A helical minibinder against a clostridial methyltransferase

A protein surface rich in charged side chains poses an awkward problem for a binder. Each charge that it covers gives up some water and needs a partner in return, while the nonpolar patches in between must be matched in shape. The site studied here, on a methyltransferase from Clostridia, mixed arginines and acidic residues with a few such patches.

The target sequence, possibly one domain of the enzyme: MRIISGTARGTKLFTLEGQTTRPTLDRVKESMFNIIQSQIINSNFLDVFSGSGAIGLEAASRGAKKVILCDKSKDAINIINKNIEKTHLKEKIELYNLDYETLLKNKIKEKMDIIYIDPPYNSNFAIKTVEYIIEKKIADKNSTIIIETDSEEKILEELKKINIEITDKRRYGRATLIFIKIGKG

The starting design, a 65-residue minibinder that met the target with two helices: MDRDREEEREAQKDALFDVYYAVLKRLVRLDLRAKQAGDRAAYRFYDRALDRLEDLYEEIYDAIQ

Predicted structure:
């Protein structure tokens, strides 16, 4: 996996499983950043379930002002630290080895312009994350929230119960990106 | 000798990635434009083309190993 654009373009990233090809992630990353490119410059970017940090580090490379990375797994944190060092993006990165609930309740002190949510399979964490974002006022009407899921129908049904607007939906094989905005209220 | 072979494989993988990503970027851009324009046939075509590109990339990558 490589950083595709920006100040760290061409940097090869370490991965969690040592896997050397990730075509679906490349496609998701390229498509998503093309959609949100106008919002990235000088943004606050939150990557809630960061894994290797590929998404958040790409945002930092493309001109995000501040990127918050979080993962519960110590192995993920070790990989993210190596990737931060390799990309030279440390000045833009806040990294937390925390559960997502603790992060959202206690650590996010500013409004986030872009929030990326890619939780573990078969969890209800995506919806809970959106609920915390609203409750804690982590996002406003100008923010973009992006959910990656393999359970599109379930997530869409649960989102209908929340005061949000679905603004776009993009399918990439088994994975779906759902773009939402906080409602006016 | 084995080191030279490994360096050659790594160079081949880097060159493969560069070509793959150049095509990926163009197809993604075309796919996004087709969806924005409401052209369902073009969107479906580029979506399938991206699937085929991903399969081909993995196949060639595995052959270099």
């Amino acid at each position: 996996m490589r950083i595709i654009s920006g100040t760290a373009r061409g940097t090869k990233l370490f991965t969690l499983e040592g896997q050397t090809t990730r075509p679906t992630l490349d496609r998701v990353k390229e498509s998503m950043f093309n959609i949100i490119q106008s919002q990235i410059i000088n943004s606050n970017f939150l990557d809630v379930f960061s894994g290797s940090g590929a998404i958040g580090l790409e945002a930092a490379s493309r001109g995000a002002k501040k990127v918050i990375l979080c993962d519960k797994s110590k192995d993920a944190i070790n990989i993210i630290n190596k990737n931060i060092e390799k990309t030279h993006l440390k000045e833009k990165i806040e990294l937390y080895n925390l559960d997502y609930e603790t992060l959202l309740k206690n650590k996010i002190k500013e409004k986030m312009d872009i929030i990326y949510i890619d939780p573990p399979y078969n969890s209800n964490f995506a919806i809970k994350t959106v609920e915390y974002i609203i409750e804690k006022k982590i996002a406003d009407k100008n923010s973009t929230i992006i959910i990656e899921t393999d359970s599109e129908e379930k997530i869409l049904e649960e989102l209908k119960k929340i005061n949000i607007e679905i603004t776009d939906k993009r399918r990439y094989g088994r994975a779906t990106l759902i773009f939402i905005k906080i409602g006016k209220g | 000798m084995d080191r030279d072979r490994e360096e050659e494989r790594e160079a081949q993988k880097d060159a493969l990635f560069d070509v793959y990503y150049a095509v990926l970027k163009r197809l993604v851009r075309l796919d996004l434009r087709a969806k924005q324009a409401g052209d369902r046939a073009a969107y479906r075509f580029y979506d399938r083309a991206l699937d085929r590109l991903e399969d081909l990339y993995e196949e060639i990558y595995d052959a270099i190993q």

All structures and outcomes were computed, so gains and losses reflect predictions about the interface rather than measured affinities. Each design was made from, and compared with, the best one so far, called the template.

The first design carried K35E/Y61W. Binder K35 had formed a salt bridge with target D168, hydrogen-bonded to the K169 backbone and lain against R170, while binder Y61 touched target T21. The predicted effect was negative, and no reliable binding geometry emerged. An acid facing D168 may have been repelled, but the larger ring at 61 could also have contributed.

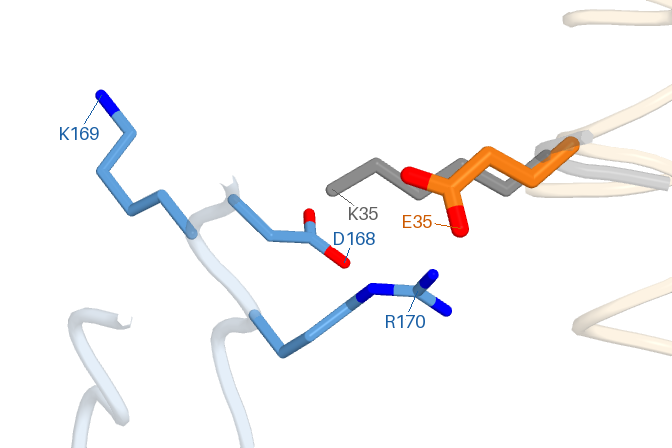
K35E laid onto the template's pose near target D168, K169 and R170, with the old side chain gray, the new one orange and target residues blue. The close-ups each come from a single predicted structure, whose polar contacts are dashed; the text follows the consensus of the predictions, so the two can differ.

V28A/E54K altered both helices. Binder V28 had rested on target E30 and S31, and binder E54 had touched target P23 and paired with R27. Computed binding fell sharply, and the binder could not be placed with confidence. Lysine beside an arginine and lost packing at 28 were both plausible causes.

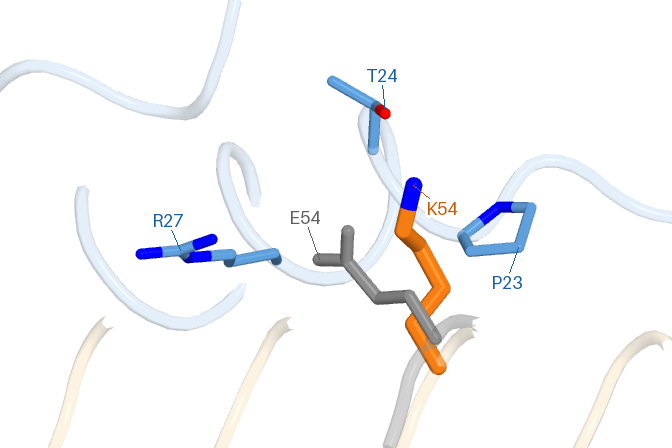
E54K laid onto the template's pose, with target P23, T24 and R27.

In the first helix, L24F/K25D replaced a leucine lying against target D26 and R27 and a lysine lying against target E30. This design ranked far lower. Its contacts were uncertain, but the aspartate probably brought like charges together, and the ring may have fitted poorly.

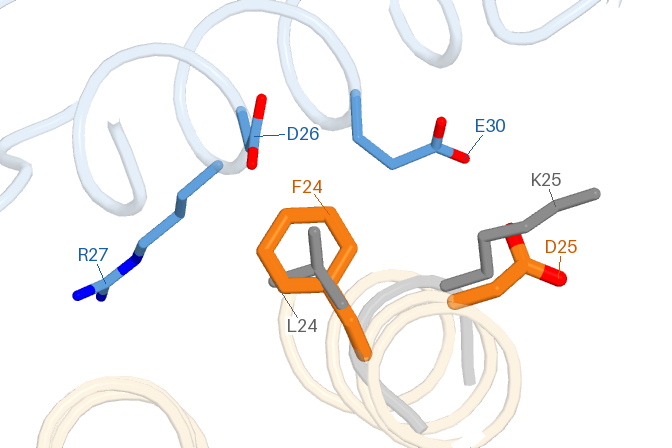
L24F/K25D laid onto the template's pose, with target D26, R27 and E30.

K25Y changed only the lysine beside target E30. The result was a predicted loss, with no well-defined complex. Like aspartate, tyrosine removed a flexible, positive side chain that presumably suited this acidic neighbor.

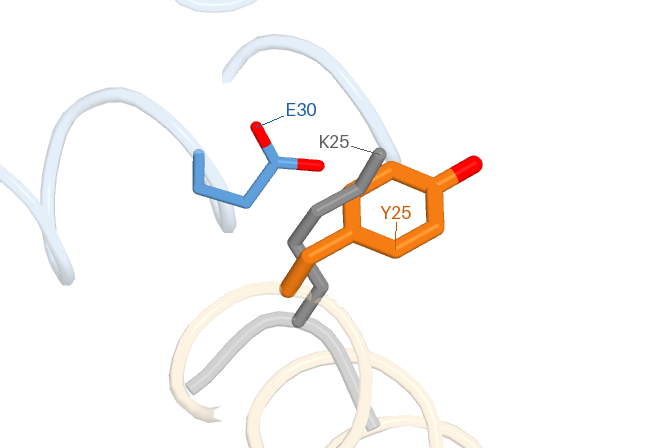
K25Y beside target E30.

Y20L removed a binder ring that had contacted target P23 and D26 and hydrogen-bonded to the latter. The predicted loss was large. No dependable pose remained, plausibly because leucine could supply neither the hydrogen bond nor the broad face of tyrosine.

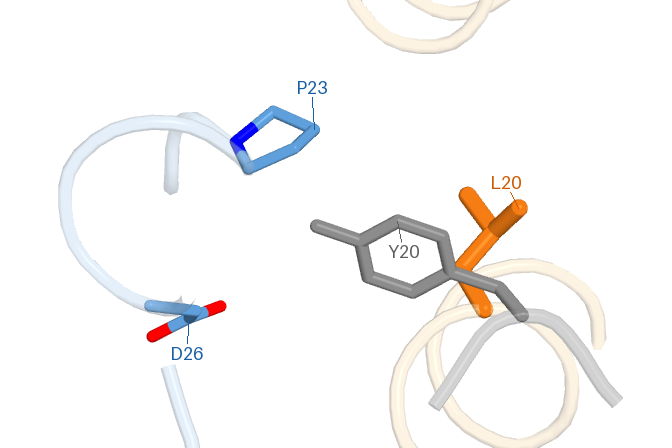
Y20L with target P23 and D26.

In the second helix, L50W/Y61V enlarged a residue touching target R27 and shrank one touching target T21. Computed binding went down, and the binder's placement became uncertain. Either crowding of the arginine or reduced contact with the threonine could have been responsible.

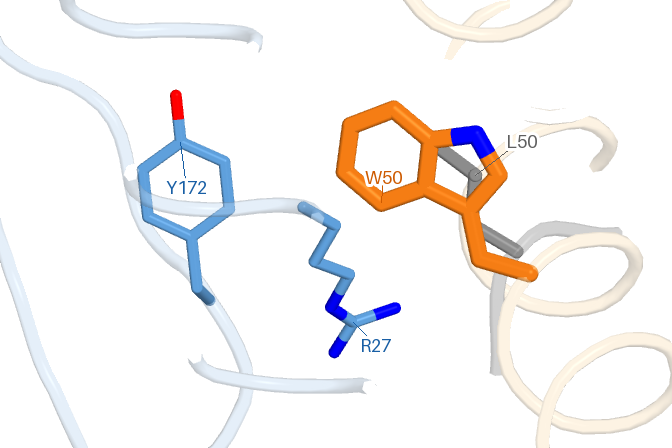
L50W with target R27 and Y172.

L32I moved the branch point of a binder side chain that lay on target N34 and I35. The ranking was essentially unchanged. Isoleucine kept both contacts and also reached target R170, suggesting that either aliphatic shape served. The template retained leucine.

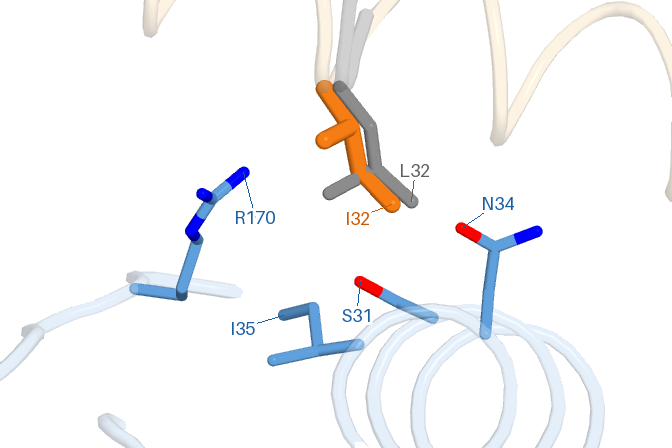
L32I among target S31, N34, I35 and R170.

D14I/E54D involved two binder acids: D14 had bridged target R2 and K12, and E54 had met target P23 and R27. The design ranked lower and gave no trustworthy structure for the complex. Removing one carboxylate and shortening the reach of the other could each have weakened an ion pair.

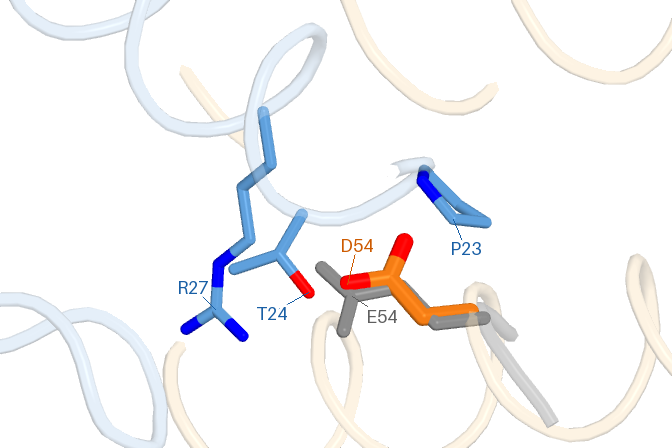
E54D with target P23, T24 and R27.

D14K/L50Y reversed the charge facing target R2 and K12 and put a ring where leucine had touched target R27. A predicted loss followed, and the pose was unresolved. Repulsion of the new lysine was a reasonable explanation, though inseparable from any effect of the tyrosine.

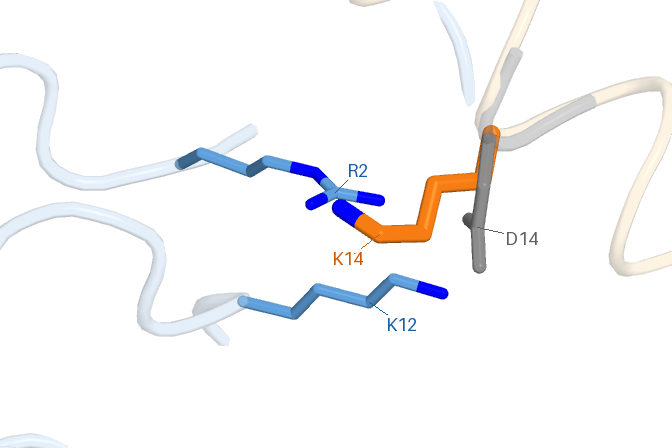
D14K laid onto the template's pose, with target R2 and K12.

K35Q neutralized the binder lysine that had engaged target D168, K169 and R170. The predicted effect was about neutral, and the template was kept. Glutamine lay against target R170 and R171 and hydrogen-bonded to the R171 backbone. Elsewhere, binder D14, Y20 and Y61 lost contact with target K12, P23 and T21, respectively. The salt bridge to D168 thus appeared replaceable.

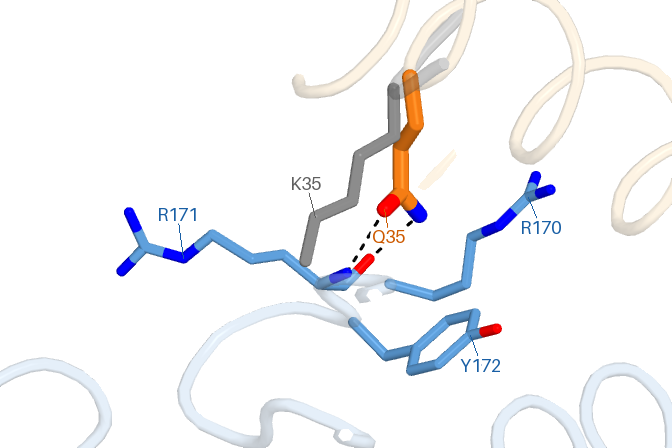
K35Q with target R170, R171 and Y172, the old binder laid onto the new pose.

V28F enlarged the binder valine that sat on target E30 and S31. The predicted effect was strongly negative, with no convincing bound arrangement. A phenyl ring was probably too large for the space against the target helix. Together with the alanine-containing design, this hinted at a narrow size preference.

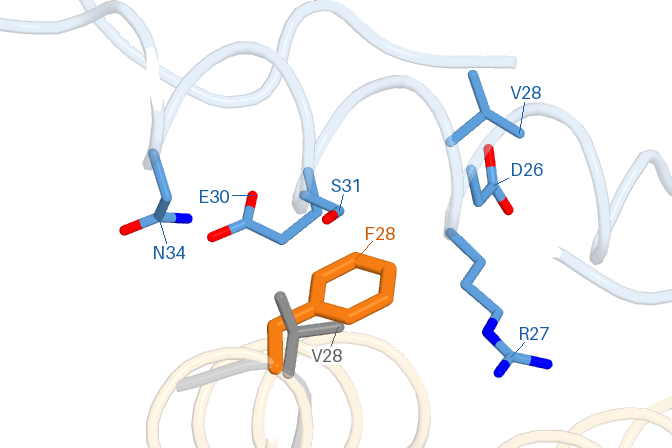
V28F laid onto the template's pose, with target residues including R27, E30, S31 and N34.

R3E reversed a charge near the binder's N terminus, where arginine had made no lasting contact with the target. Computed binding went up, and this design became the template. Glutamate made no lasting contact either, so the contacts did not explain the gain. An acid near the start of a helix can favor its folding, which may have mattered here.

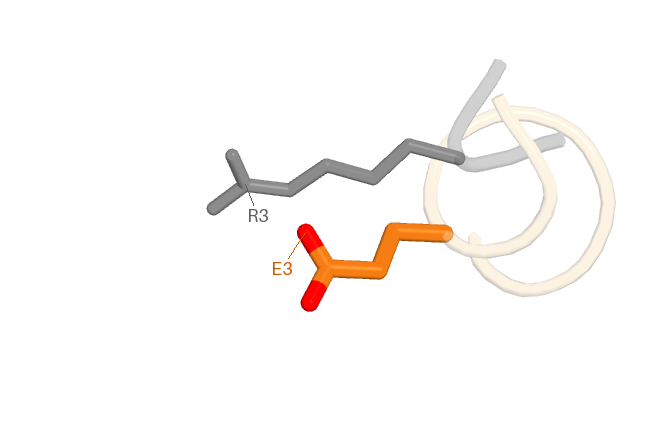
R3E, with no target residue close enough to be drawn.

On that template, D14N/L24M changed the acid paired with target R2 and K12 and the leucine against target D26 and R27. It ranked lower. Asparagine kept only a hydrogen bond to R2, and methionine touched target D26 and E30. Binder Y20 left D26 and bonded to the target P23 backbone, binder F17 lost target I4, and binder E54 gained a hydrogen bond to target T24. The new bonds apparently did not make up for the lost ion pairs and packing, though neither substitution was isolated.

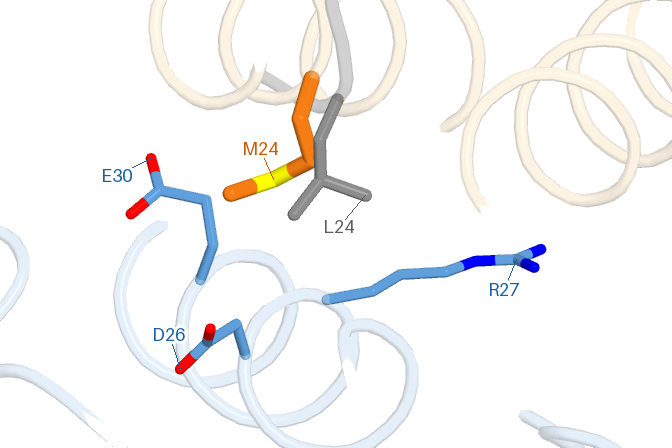
L24M with target D26, R27 and E30.

E10K/L50Y replaced a binder glutamate that only grazed target K12 and Q19, along with the leucine on target R27. There was a large predicted loss and no reliable pose. The added positive charge may have been unwelcome near K12. Every design with a ring at 50 had lost ground, but always with a second substitution present.

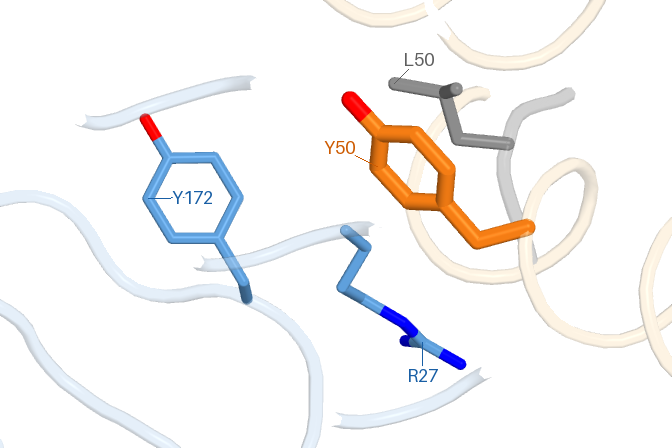
L50Y with target R27 and Y172.

K35F put a nonpolar ring in place of the lysine that still engaged target D168, K169 and R170. Computed binding dropped steeply. Phenylalanine kept only the R170 contact. Binder D47 gained a backbone hydrogen bond with target R27, but binder D14, D18 and Y21 lost polar links to target K12, R2 and E30, respectively. Since glutamine had given up the D168 salt bridge at no apparent cost, this wider disturbance seemed the likelier cause.

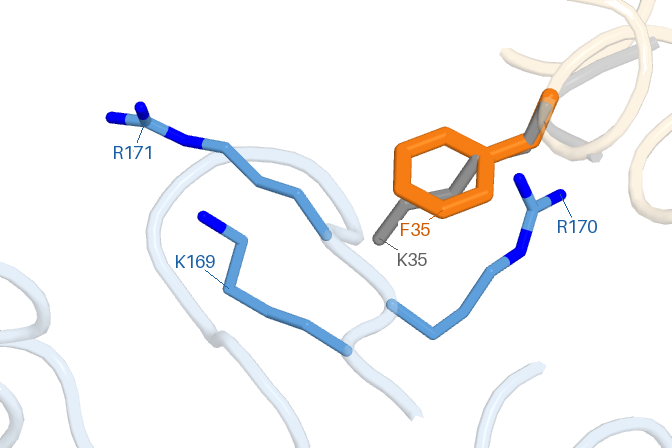
K35F with target K169, R170 and R171, the old binder laid onto the new pose.

Y21V/Y43K replaced two binder tyrosines. Y21 had touched target I4 and E30 and hydrogen-bonded to E30, whereas Y43 had no persistent target contact. The predicted effect was positive, and both substitutions entered the template. Valine touched only I4. Binder F17 shifted from target I4 to G10, binder D18 switched from target R2 to R9, binder L24 reached target E30, and binder D14 lost target K12. The smaller residue may have let the first helix settle differently, although a contribution from K43 could not be excluded.

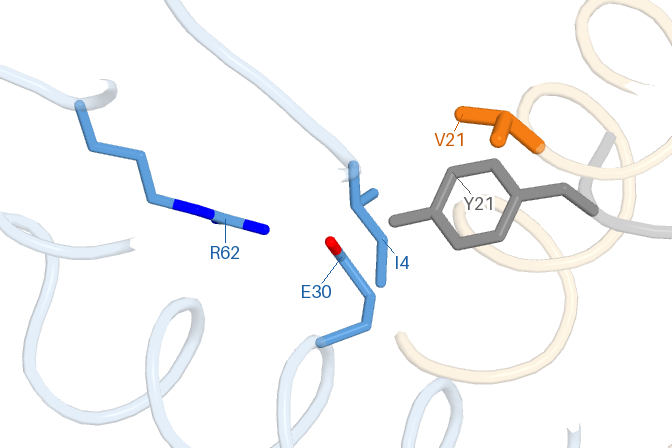
Y21V with target I4, E30 and R62.

K35F was then made on this template, in which the lysine merely rested against target R170. It brought a predicted gain and was carried forward. Phenylalanine touched the same arginine. With no salt bridge or hydrogen bond left to sacrifice, the exchange probably replaced a poorly matched positive side chain with a ring suited to lying against arginine.

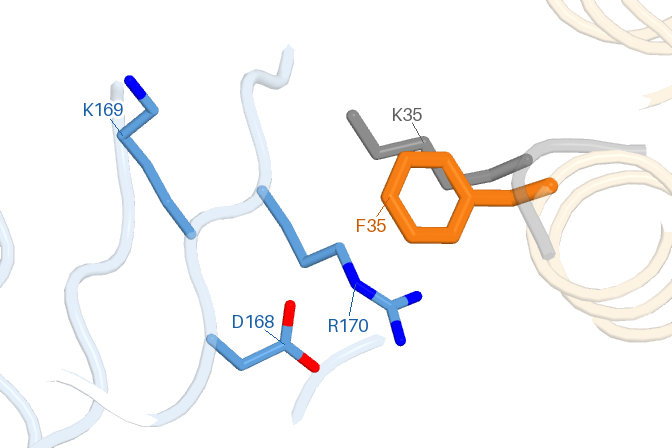
K35F with target D168, K169 and R170.

V21Y restored tyrosine where binder valine touched target I4. The design ranked far lower, so valine stayed. Tyrosine contacted target I4, D26 and E30 and recovered its hydrogen bond to E30. The salt bridges from binder D14 to target K12 and binder D18 to target R2 returned, while binder F17 lost target G10 and binder K25 lost a hydrogen bond to target S5. This reversal isolated position 21 and suggested that the large ring, despite its extra contacts, held the helix in a less favorable position.

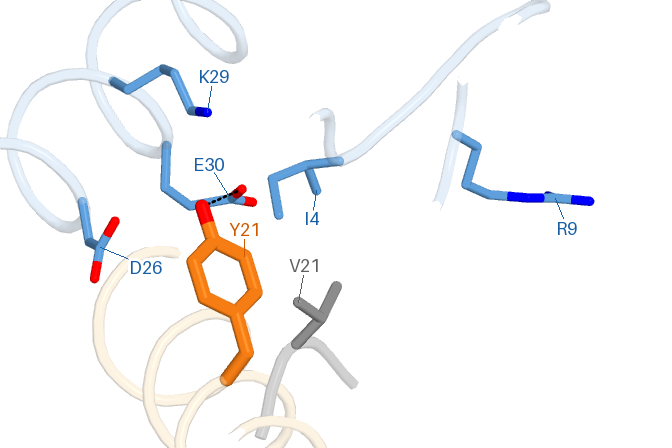
V21Y with target I4, R9, D26, K29 and E30.

The best design overall was R3E/Y21V/K35F/Y43K, which ranked far higher than the start and had a confidently predicted interface.

Its sequence: MDEDREEEREAQKDALFDVYVAVLKRLVRLDLRAFQAGDRAAKRFYDRALDRLEDLYEEIYDAIQ

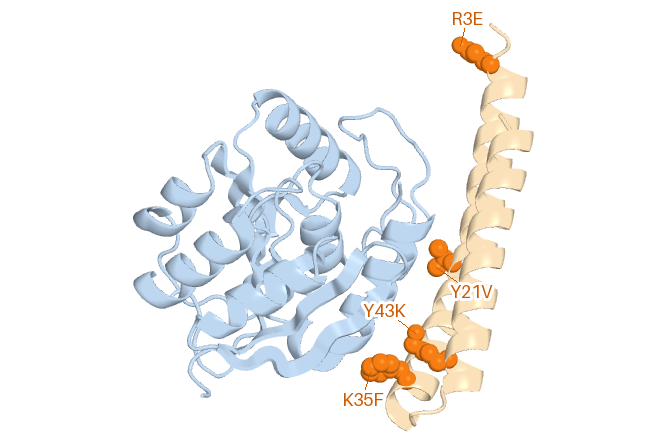
The final complex, with the target pale blue, the binder pale orange and side chains that differ from the start as orange spheres.

The predictions favored a first helix that presented modest aliphatic side chains: V21 on target I4, L24 and V28 along the target helix from D26 to S31, and leucine or isoleucine at 32 on target N34 and I35. Around these, they favored tyrosine at 20 for target D26 and lysine at 25 near target E30 and S5. In the best design, binder acids met the target's bases, with E10 on K12, D14 on R2, D18 on R9, and D51 and E54 on R27, while binder Y57 and Y61 covered the target from T20 to P23. Phenylalanine at binder position 35 was favored against target R170 only in the design that had valine at 21, and glutamate at 3 helped without steady contact.

The predictions argued against large rings at binder positions 21 and 28 and against replacing Y20 with leucine or K25 with tyrosine. Less certainly, because the substitutions came in pairs, they also disfavored rings at 50 and changes to L24 or the acids at 10, 14 and 54.